Student: What is the target, and where does the binder sit on it?

Tutor: It is a thioredoxin family protein from Comamonas, possibly just one domain. A nanobody is modelled against a patch made of two helical stretches and a pair of strands joined by a short loop. Nothing here is measured in a lab: every structure and every outcome comes from a computer prediction.

Student: Here is the target sequence: MSMGTRPGTTLWQPITDCADLQTRLPSAPTALVLWGGTHCGVCQAIAPRLAAMAAEHFPQLPLLYVDCQATPAACAQYGVFTLPVLRLYVNGHSALEYARAFGVAQVQQEVAAVLARLAALED

And here is the starting nanobody: QVQLVESGGGLVQAGGSLRLSCAASGITLSDYGNAWYRQDPGKQRALVARILSDGNIYYDDSVKGRFTISRDNAKNTVHLQMNSLKPEDTAVYYCNAFLVDELRAYWGQGTQVTVSS

This is the structural model for those sequences.
Amino acid sequence: MSMGTRPGTTLWQPITDCADLQTRLPSAPTALVLWGGTHCGVCQAIAPRLAAMAAEHFPQLPLLYVDCQATPAACAQYGVFTLPVLRLYVNGHSALEYARAFGVAQVQQEVAAVLARLAALED
Amino acid sequence: QVQLVESGGGLVQAGGSLRLSCAASGITLSDYGNAWYRQDPGKQRALVARILSDGNIYYDDSVKGRFTISRDNAKNTVHLQMNSLKPEDTAVYYCNAFLVDELRAYWGQGTQVTVSS
């Protein structure tokens, strides 16, 4: 029996070029961005839980991940100097921001509220 | 109250140019993200170009290199310079202002752009 030593595809899409982030955010109606790093234990613990929550509740929401050690320009350009940072972007602007310590349930509730408000604007 | 008024649309031959303007009253455009959208009959509005409040700019791939968005803060206007126009650019163009902190959006009434072959 093979347990699949190769990890499955993460739901987080890695950003490896700051220019790609600068293009993606203004062009997407919404996007959730997590800034983290290889040596960020809080990031490692919360990232899979955030992804599972988003897959269940917000399947259309793009999930973008920035490793600040690998792609430091994407952190500096966005003013991210402590980890983790999680932001919900709407039309390229930060609508929600969480830093250092935050809960998945809080994020779920607040993201849901913003998306509901945006849906009402379409009418 | 808040009003966005587009102007500068019209009929032009392929290869020609138009300059769309959007004049705002009741808000300061530089506090907002500003955008131009287009709408084809029976379709939802599609983003053409956006300029963020910090000055960062995005263009849809179909217009990149041909269209230029700009903002004149002194006149409280946003513009779309449309060069090398193609029949496929024919649509109603809308000016949009979006304030993320309040999740508030304003739209103009639209201006028709028609590009004849």

Tutor: Numbering runs sequentially along each chain, with no antibody scheme. Changes are always in the binder, and each variant is built on and compared with the best design so far, the parent.

Student: Take leucine in place of Phe98, a CDR3 residue resting against the target's Val90, Asn91 and Leu118. Does this variant bind less well than the parent?

Tutor: Yes, far less well in the prediction, which finds no reliable binding position. Leucine is hydrophobic too, but probably cannot cover that patch as a broad, flat ring does.

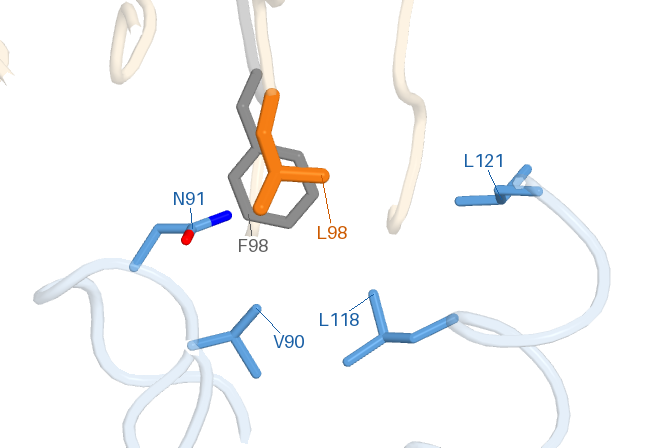
Leucine in place of Phe98 near the target's Val90, Asn91 and Leu118, with the old side chain gray, the new one orange and target residues blue. In every panel, a dashed line is a polar contact in that particular model; only those that persist from model to model count as bonds in the text.

Student: Leu103, also in CDR3, lies against the target's Val114 and Arg117. Is binding gained or reduced with valine in its place?

Tutor: Predicted binding is sharply reduced, and the complex becomes uncertain. Valine is shorter and branches close to the backbone, so it may fall short of that helix.

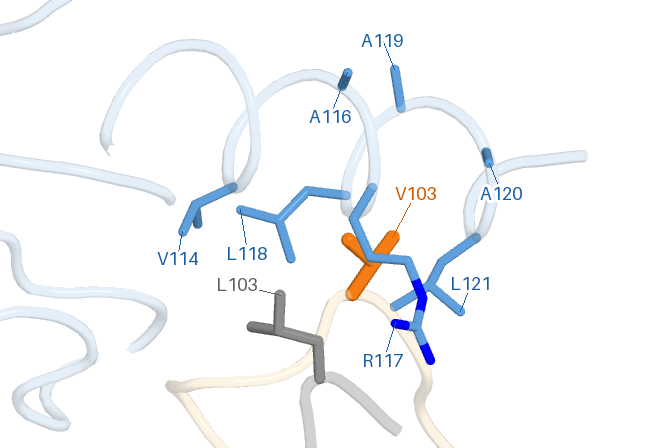
Valine in place of Leu103, overlaid on the parent's pose, near the target's Val114, Arg117 and Leu118.

Student: Arg50 in CDR2 hydrogen-bonds to the backbone of the target's Pro26 and to Asn91, which it also leans on. Can I order lysine in place of Arg50 without worrying about losing binding?

Tutor: No, binding is expected to drop steeply, with no dependable docking. Lysine keeps the charge, so the likely loss is arginine's forked tip, which can bridge separate parts of the target.

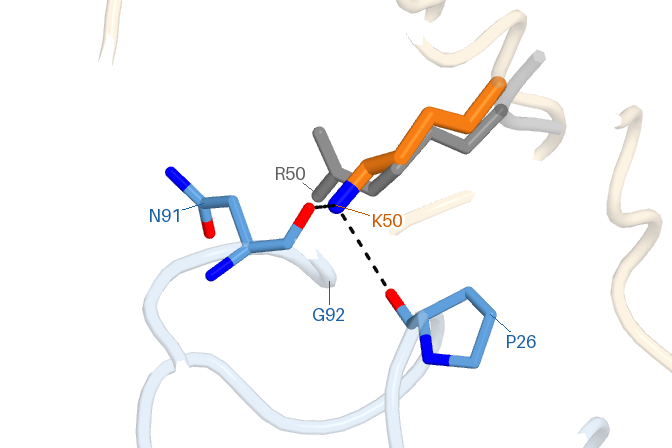
Lysine in place of Arg50, with the target's Pro26, Asn91 and Gly92.

Student: What about isoleucine in place of Phe98 together with threonine in place of Glu102? The ring meets the target's Val90, Asn91 and Leu118, while Glu102 in CDR3 has a backbone hydrogen bond to the target's Arg117. Does this variant hold on more tightly?

Tutor: Seemingly not; its modelled grip loosens greatly and its placement is unclear. Losing the ring could suffice, as with leucine, but the two effects cannot be separated.

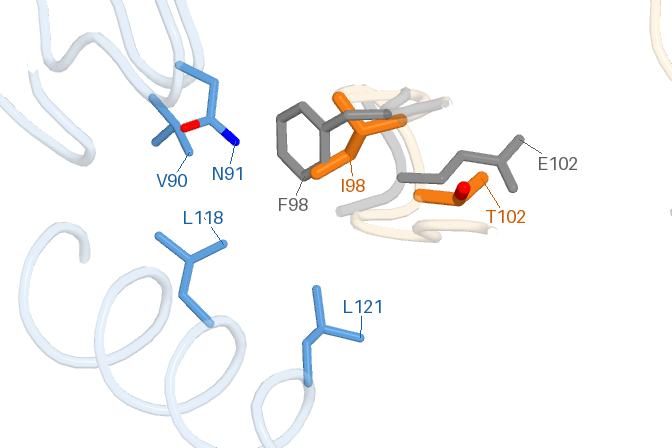
Isoleucine in place of Phe98 and threonine in place of Glu102, overlaid on the parent's pose, with the target's Val90, Asn91 and Leu118.

Student: Does lysine in place of Glu102, with its backbone bond to the target's Arg117, weaken or strengthen the grip?

Tutor: It weakens the predicted grip severely, leaving no trustworthy arrangement. Lysine could make the same backbone bond, so that contact doesn't explain it. Reversing the charge near a positive arginine may be the trouble.

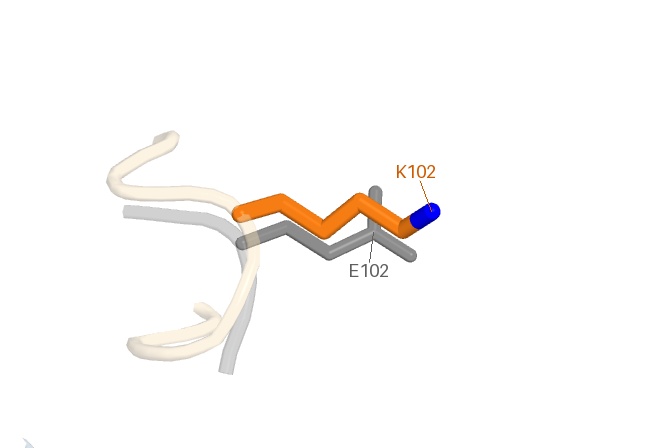
Lysine in place of Glu102, overlaid on the parent's pose, with no target residue close enough to draw.

Student: Tyr58 in CDR2 lies across the target's Thr23, Pro26 and Ser27. With asparagine in its place, does the variant bind less well?

Tutor: Yes, much less well by prediction, and the binder finds no clear seat. Aromatic rings pack well against proline, and a small amide presumably offers too little surface.

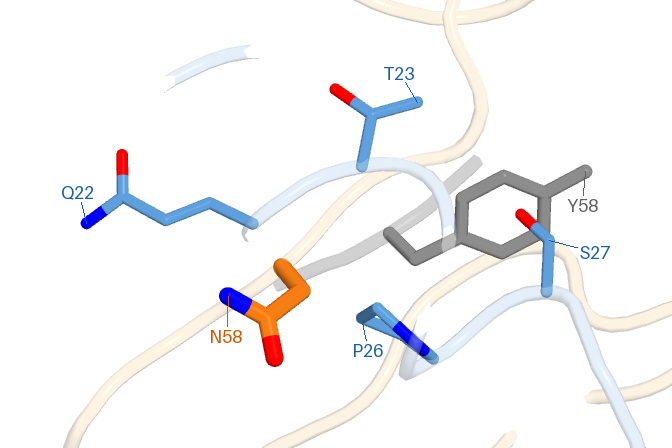
Asparagine in place of Tyr58, with the target's Thr23, Pro26 and Ser27.

Student: Is binding gained or reduced with phenylalanine in place of Leu103, against the target's Val114 and Arg117?

Tutor: Heavily reduced in the model, with no convincing complex. Since both a smaller and a larger hydrophobic residue fare badly, shape seems to matter here.

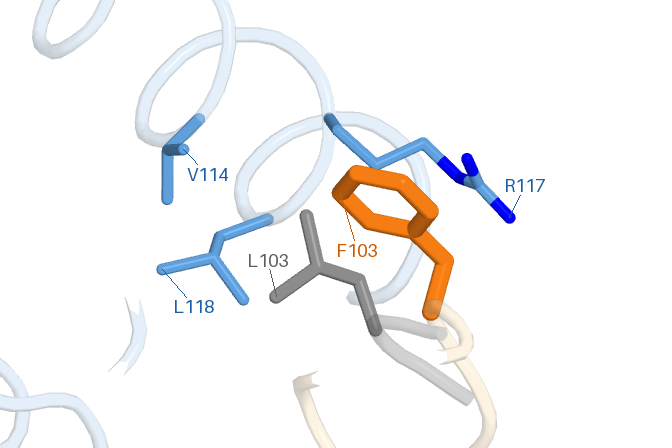
Phenylalanine in place of Leu103, overlaid on the parent's pose, with the target's Val114, Arg117 and Leu118.

Student: Asp54 in CDR2 makes no lasting contact with the target. Can I order asparagine in its place without losing binding?

Tutor: Yes, predicted binding improves, and this variant becomes the parent. Asn54 makes no lasting contact either, so contacts don't explain the gain. Removing a negative charge might affect the loop indirectly.

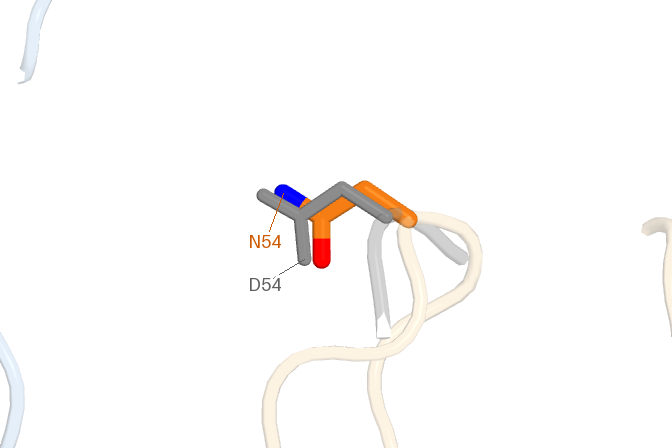
Asparagine in place of Asp54, with no target residue near enough to show.

Student: In this parent, the binder's Ser53 hydrogen-bonds to the target's His93 through both backbone and side chain. Does threonine in place of Ser53 hold on more tightly?

Tutor: Seemingly yes, the computed grip tightens, and the change is carried forward. Thr53 keeps the backbone bond and now packs against His93, though the side-chain bond is no longer evident in this variant. The added methyl group probably supplies the packing.

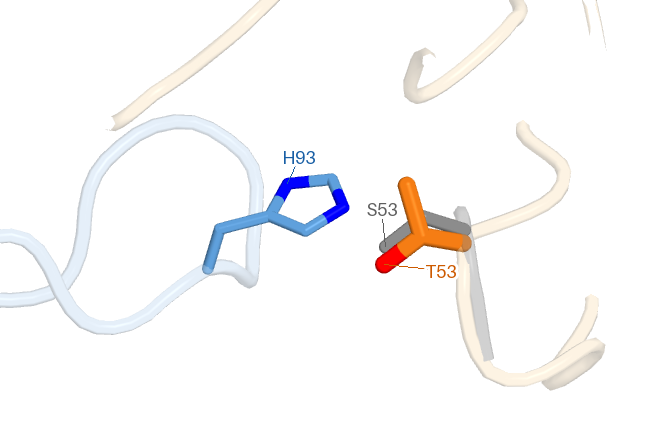
Threonine in place of Ser53, beside the target's His93.

Student: Consider arginine in place of Asp31 with phenylalanine in place of Val100. Asp31 in CDR1 has no stable target contact; Val100 in CDR3 touches the target's His93 and Ala95. Does the pair weaken or strengthen the grip?

Tutor: It weakens the modelled grip drastically, and no binding position is well supported. A large ring might crowd the target's strand, but the charge reversal could also be responsible.

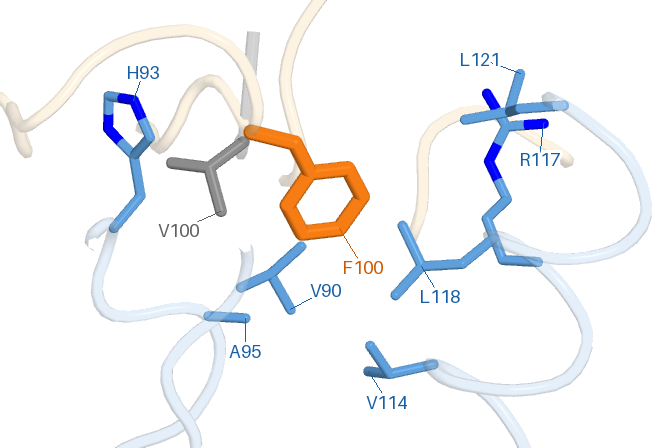
Phenylalanine in place of Val100, with target residues including Val90, His93 and Ala95.

Student: Suppose we put tyrosine in place of Phe98 and glutamine in place of Leu103. Phe98 meets the target's Val90, Asn91 and Leu118, and Leu103 now touches Leu118 as well as Val114 and Arg117. Does this variant bind less well?

Tutor: Yes, the prediction is far poorer, and the docking is unresolved. Both changes bring polar groups to a largely hydrophobic patch, which may be costly, but this variant cannot apportion the blame.

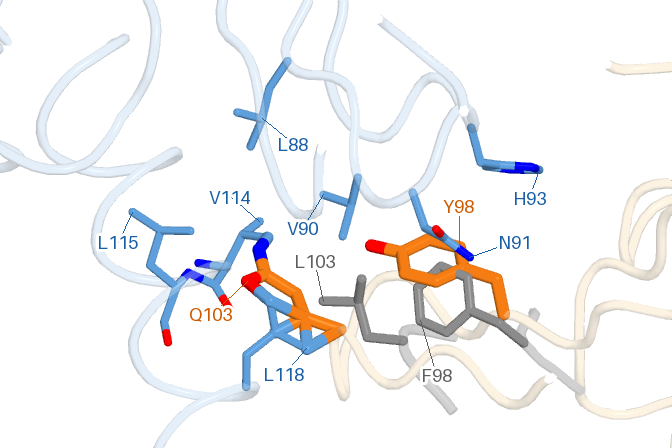
Tyrosine in place of Phe98 and glutamine in place of Leu103, with target residues including Val90, Asn91, Val114 and Leu118.

Student: Is binding gained or reduced with isoleucine in place of Arg50 and threonine in place of Glu102? The arginine bonds to the target's Pro26 and Asn91, and the glutamate's backbone to Arg117.

Tutor: Expected binding is greatly reduced, with no credible placement. Isoleucine's side chain cannot make hydrogen bonds, a plausible cause given the lysine result at position 50. Threonine's share remains unknown.

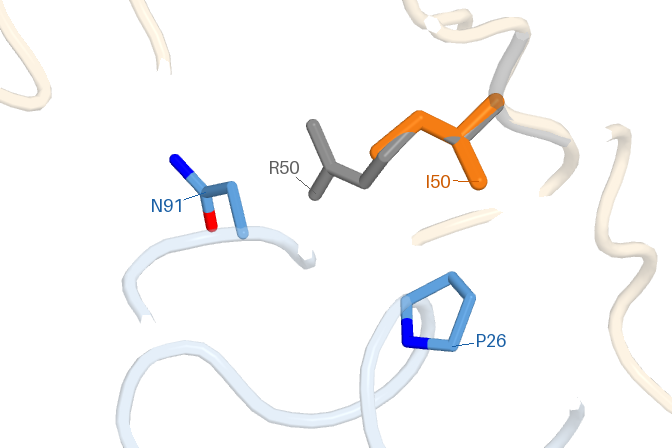
Isoleucine in place of Arg50, overlaid on the parent's pose, with the target's Pro26 and Asn91.

Student: Can I safely order tyrosine in place of Leu103, which sits on the target's Val114, Arg117 and Leu118?

Tutor: No, predicted binding falls a long way, and the model cannot place the binder reliably. As with phenylalanine, a rigid ring probably fits poorly where leucine nestles.

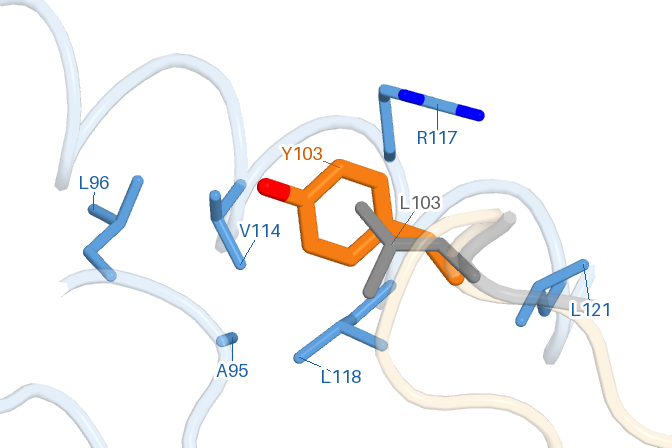
Tyrosine in place of Leu103, overlaid on the parent's pose, with target residues including Val114, Arg117 and Leu118.

Student: Take valine in place of Asn34 with serine in place of Ala105. Asn34 in CDR1 has no persistent target contact, and Ala105 in CDR3 only grazes the target's Leu121. Does this variant hold on more tightly?

Tutor: Seemingly yes, according to the prediction, and both changes enter the parent. Ser105 now rests against Leu121, while Val34 makes no steady contact. Serine may extend the interface, or valine, which favors strands, may steady the nanobody; neither can be credited alone.

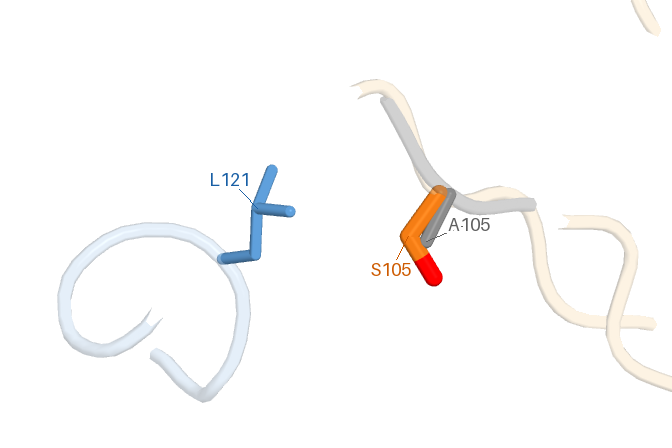
Serine in place of Ala105, beside the target's Leu121.

Student: Does tyrosine in place of Phe98, by itself, weaken or strengthen the grip at the target's Val90, Asn91 and Leu118?

Tutor: It weakens the computed grip markedly, and the complex is again in doubt. The only addition is a hydroxyl, which may lack room or a bonding partner. This change could thus account for the earlier loss alongside glutamine.

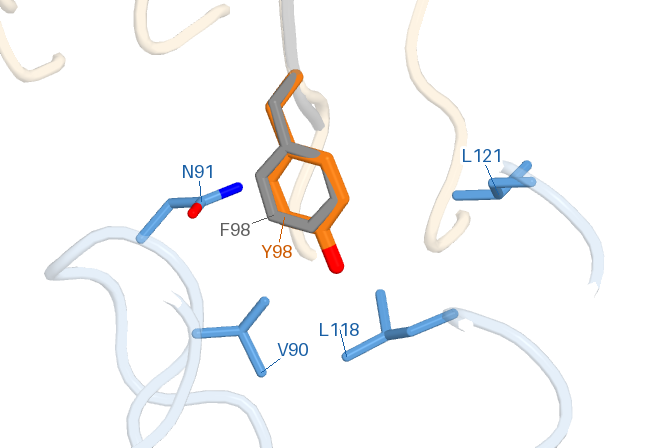
Tyrosine in place of Phe98, overlaid on the parent's pose, with the target's Val90, Asn91 and Leu118.

Student: Leu52 in CDR2 touches the target's Pro26, Gly92 and His93. With isoleucine in its place, does the variant bind less well?

Tutor: No, it is predicted to bind about as well, so the parent stays. Ile52 touches the same residues, suggesting that either shape fits. Nearby, the binder's Asn56 gains contact with the target's Gln22, while Tyr58 loses the target's Thr23.

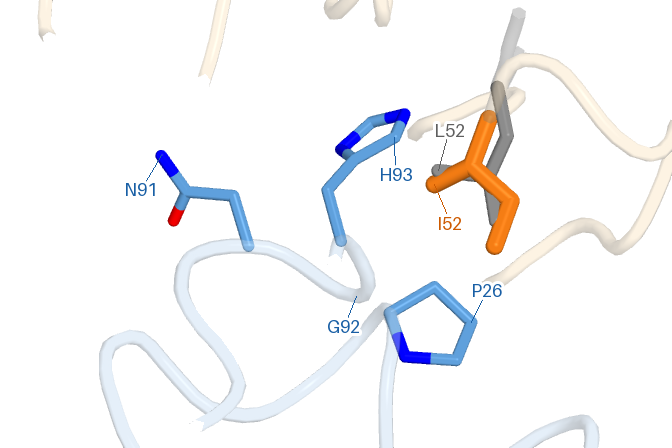
Isoleucine in place of Leu52, with the target's Pro26, Gly92 and His93.

Student: Is binding gained or reduced with lysine in place of Tyr58 and asparagine in place of Ser105? The tyrosine covers the target's Thr23, Pro26 and Ser27, and the serine meets Leu121.

Tutor: Strongly reduced in the prediction, with no settled docking. Losing the ring is a reasonable suspect, given the earlier result at position 58, but the change at 105 may contribute.

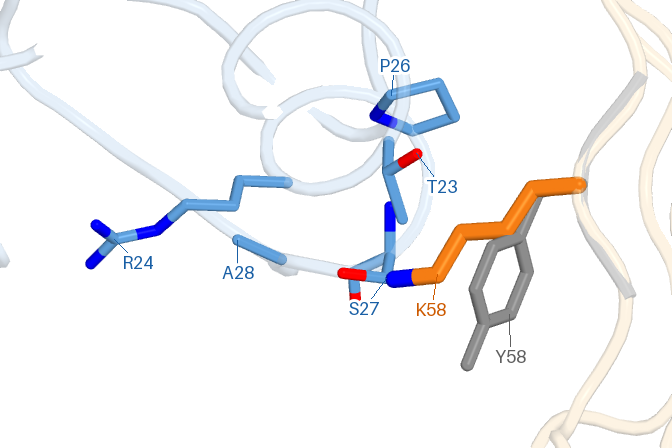
Lysine in place of Tyr58, overlaid on the parent's pose, with target residues including Thr23, Pro26 and Ser27.

Student: Can I order histidine in place of Tyr58, on that same Thr23, Pro26 and Ser27 surface, without losing binding?

Tutor: No, binding is expected to drop, though less drastically than with asparagine. His58 still meets the target's Pro26 and Ser27 but misses Thr23. A smaller, more polar ring seems to do only part of tyrosine's job.

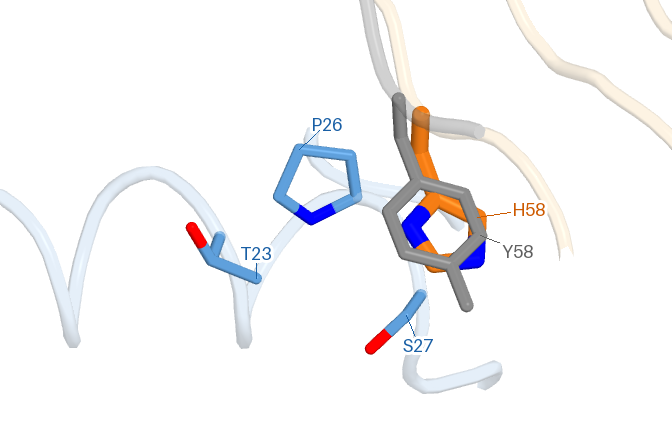
Histidine in place of Tyr58, with the target's Thr23, Pro26 and Ser27.

Student: Which design comes out best overall?

Tutor: The parent carrying Val34, Thr53, Asn54 and Ser105. Its predicted binding is far better than the starting design's, though confidence in the interface is only moderate. In this complex, Thr53 shows the side-chain bond to the target's His93 too, and the binder's framework Leu47 touches the target's Ser27.

Its sequence is: QVQLVESGGGLVQAGGSLRLSCAASGITLSDYGVAWYRQDPGKQRALVARILTNGNIYYDDSVKGRFTISRDNAKNTVHLQMNSLKPEDTAVYYCNAFLVDELRSYWGQGTQVTVSS

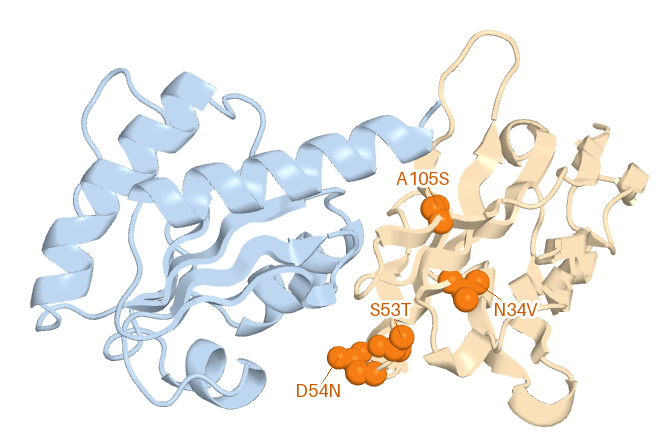
The whole final complex, with the target pale blue, the binder pale orange and side chains that differ from the start as orange spheres.

Student: So what does this target want from a binder?

Tutor: The predictions favor keeping a closely fitted core: phenylalanine at 98 against the target's Val90 and Leu118, leucine at 103 against Val114 and Arg117, arginine at 50 bridging Pro26 and Asn91, and tyrosine's large ring at 58 over Pro26. They disfavor even close substitutes there, along with lysine in place of Glu102. Val100 is worth retaining, though the evidence against a ring there comes only from a paired change.

Around that core, the predictions accept leucine or isoleucine at 52, and favor threonine at 53 against the target's His93, neutral asparagine at 54, and Val34 with Ser105 as a pair. They point to small adjustments at the edges while preserving the shapes and hydrogen bonds at the center.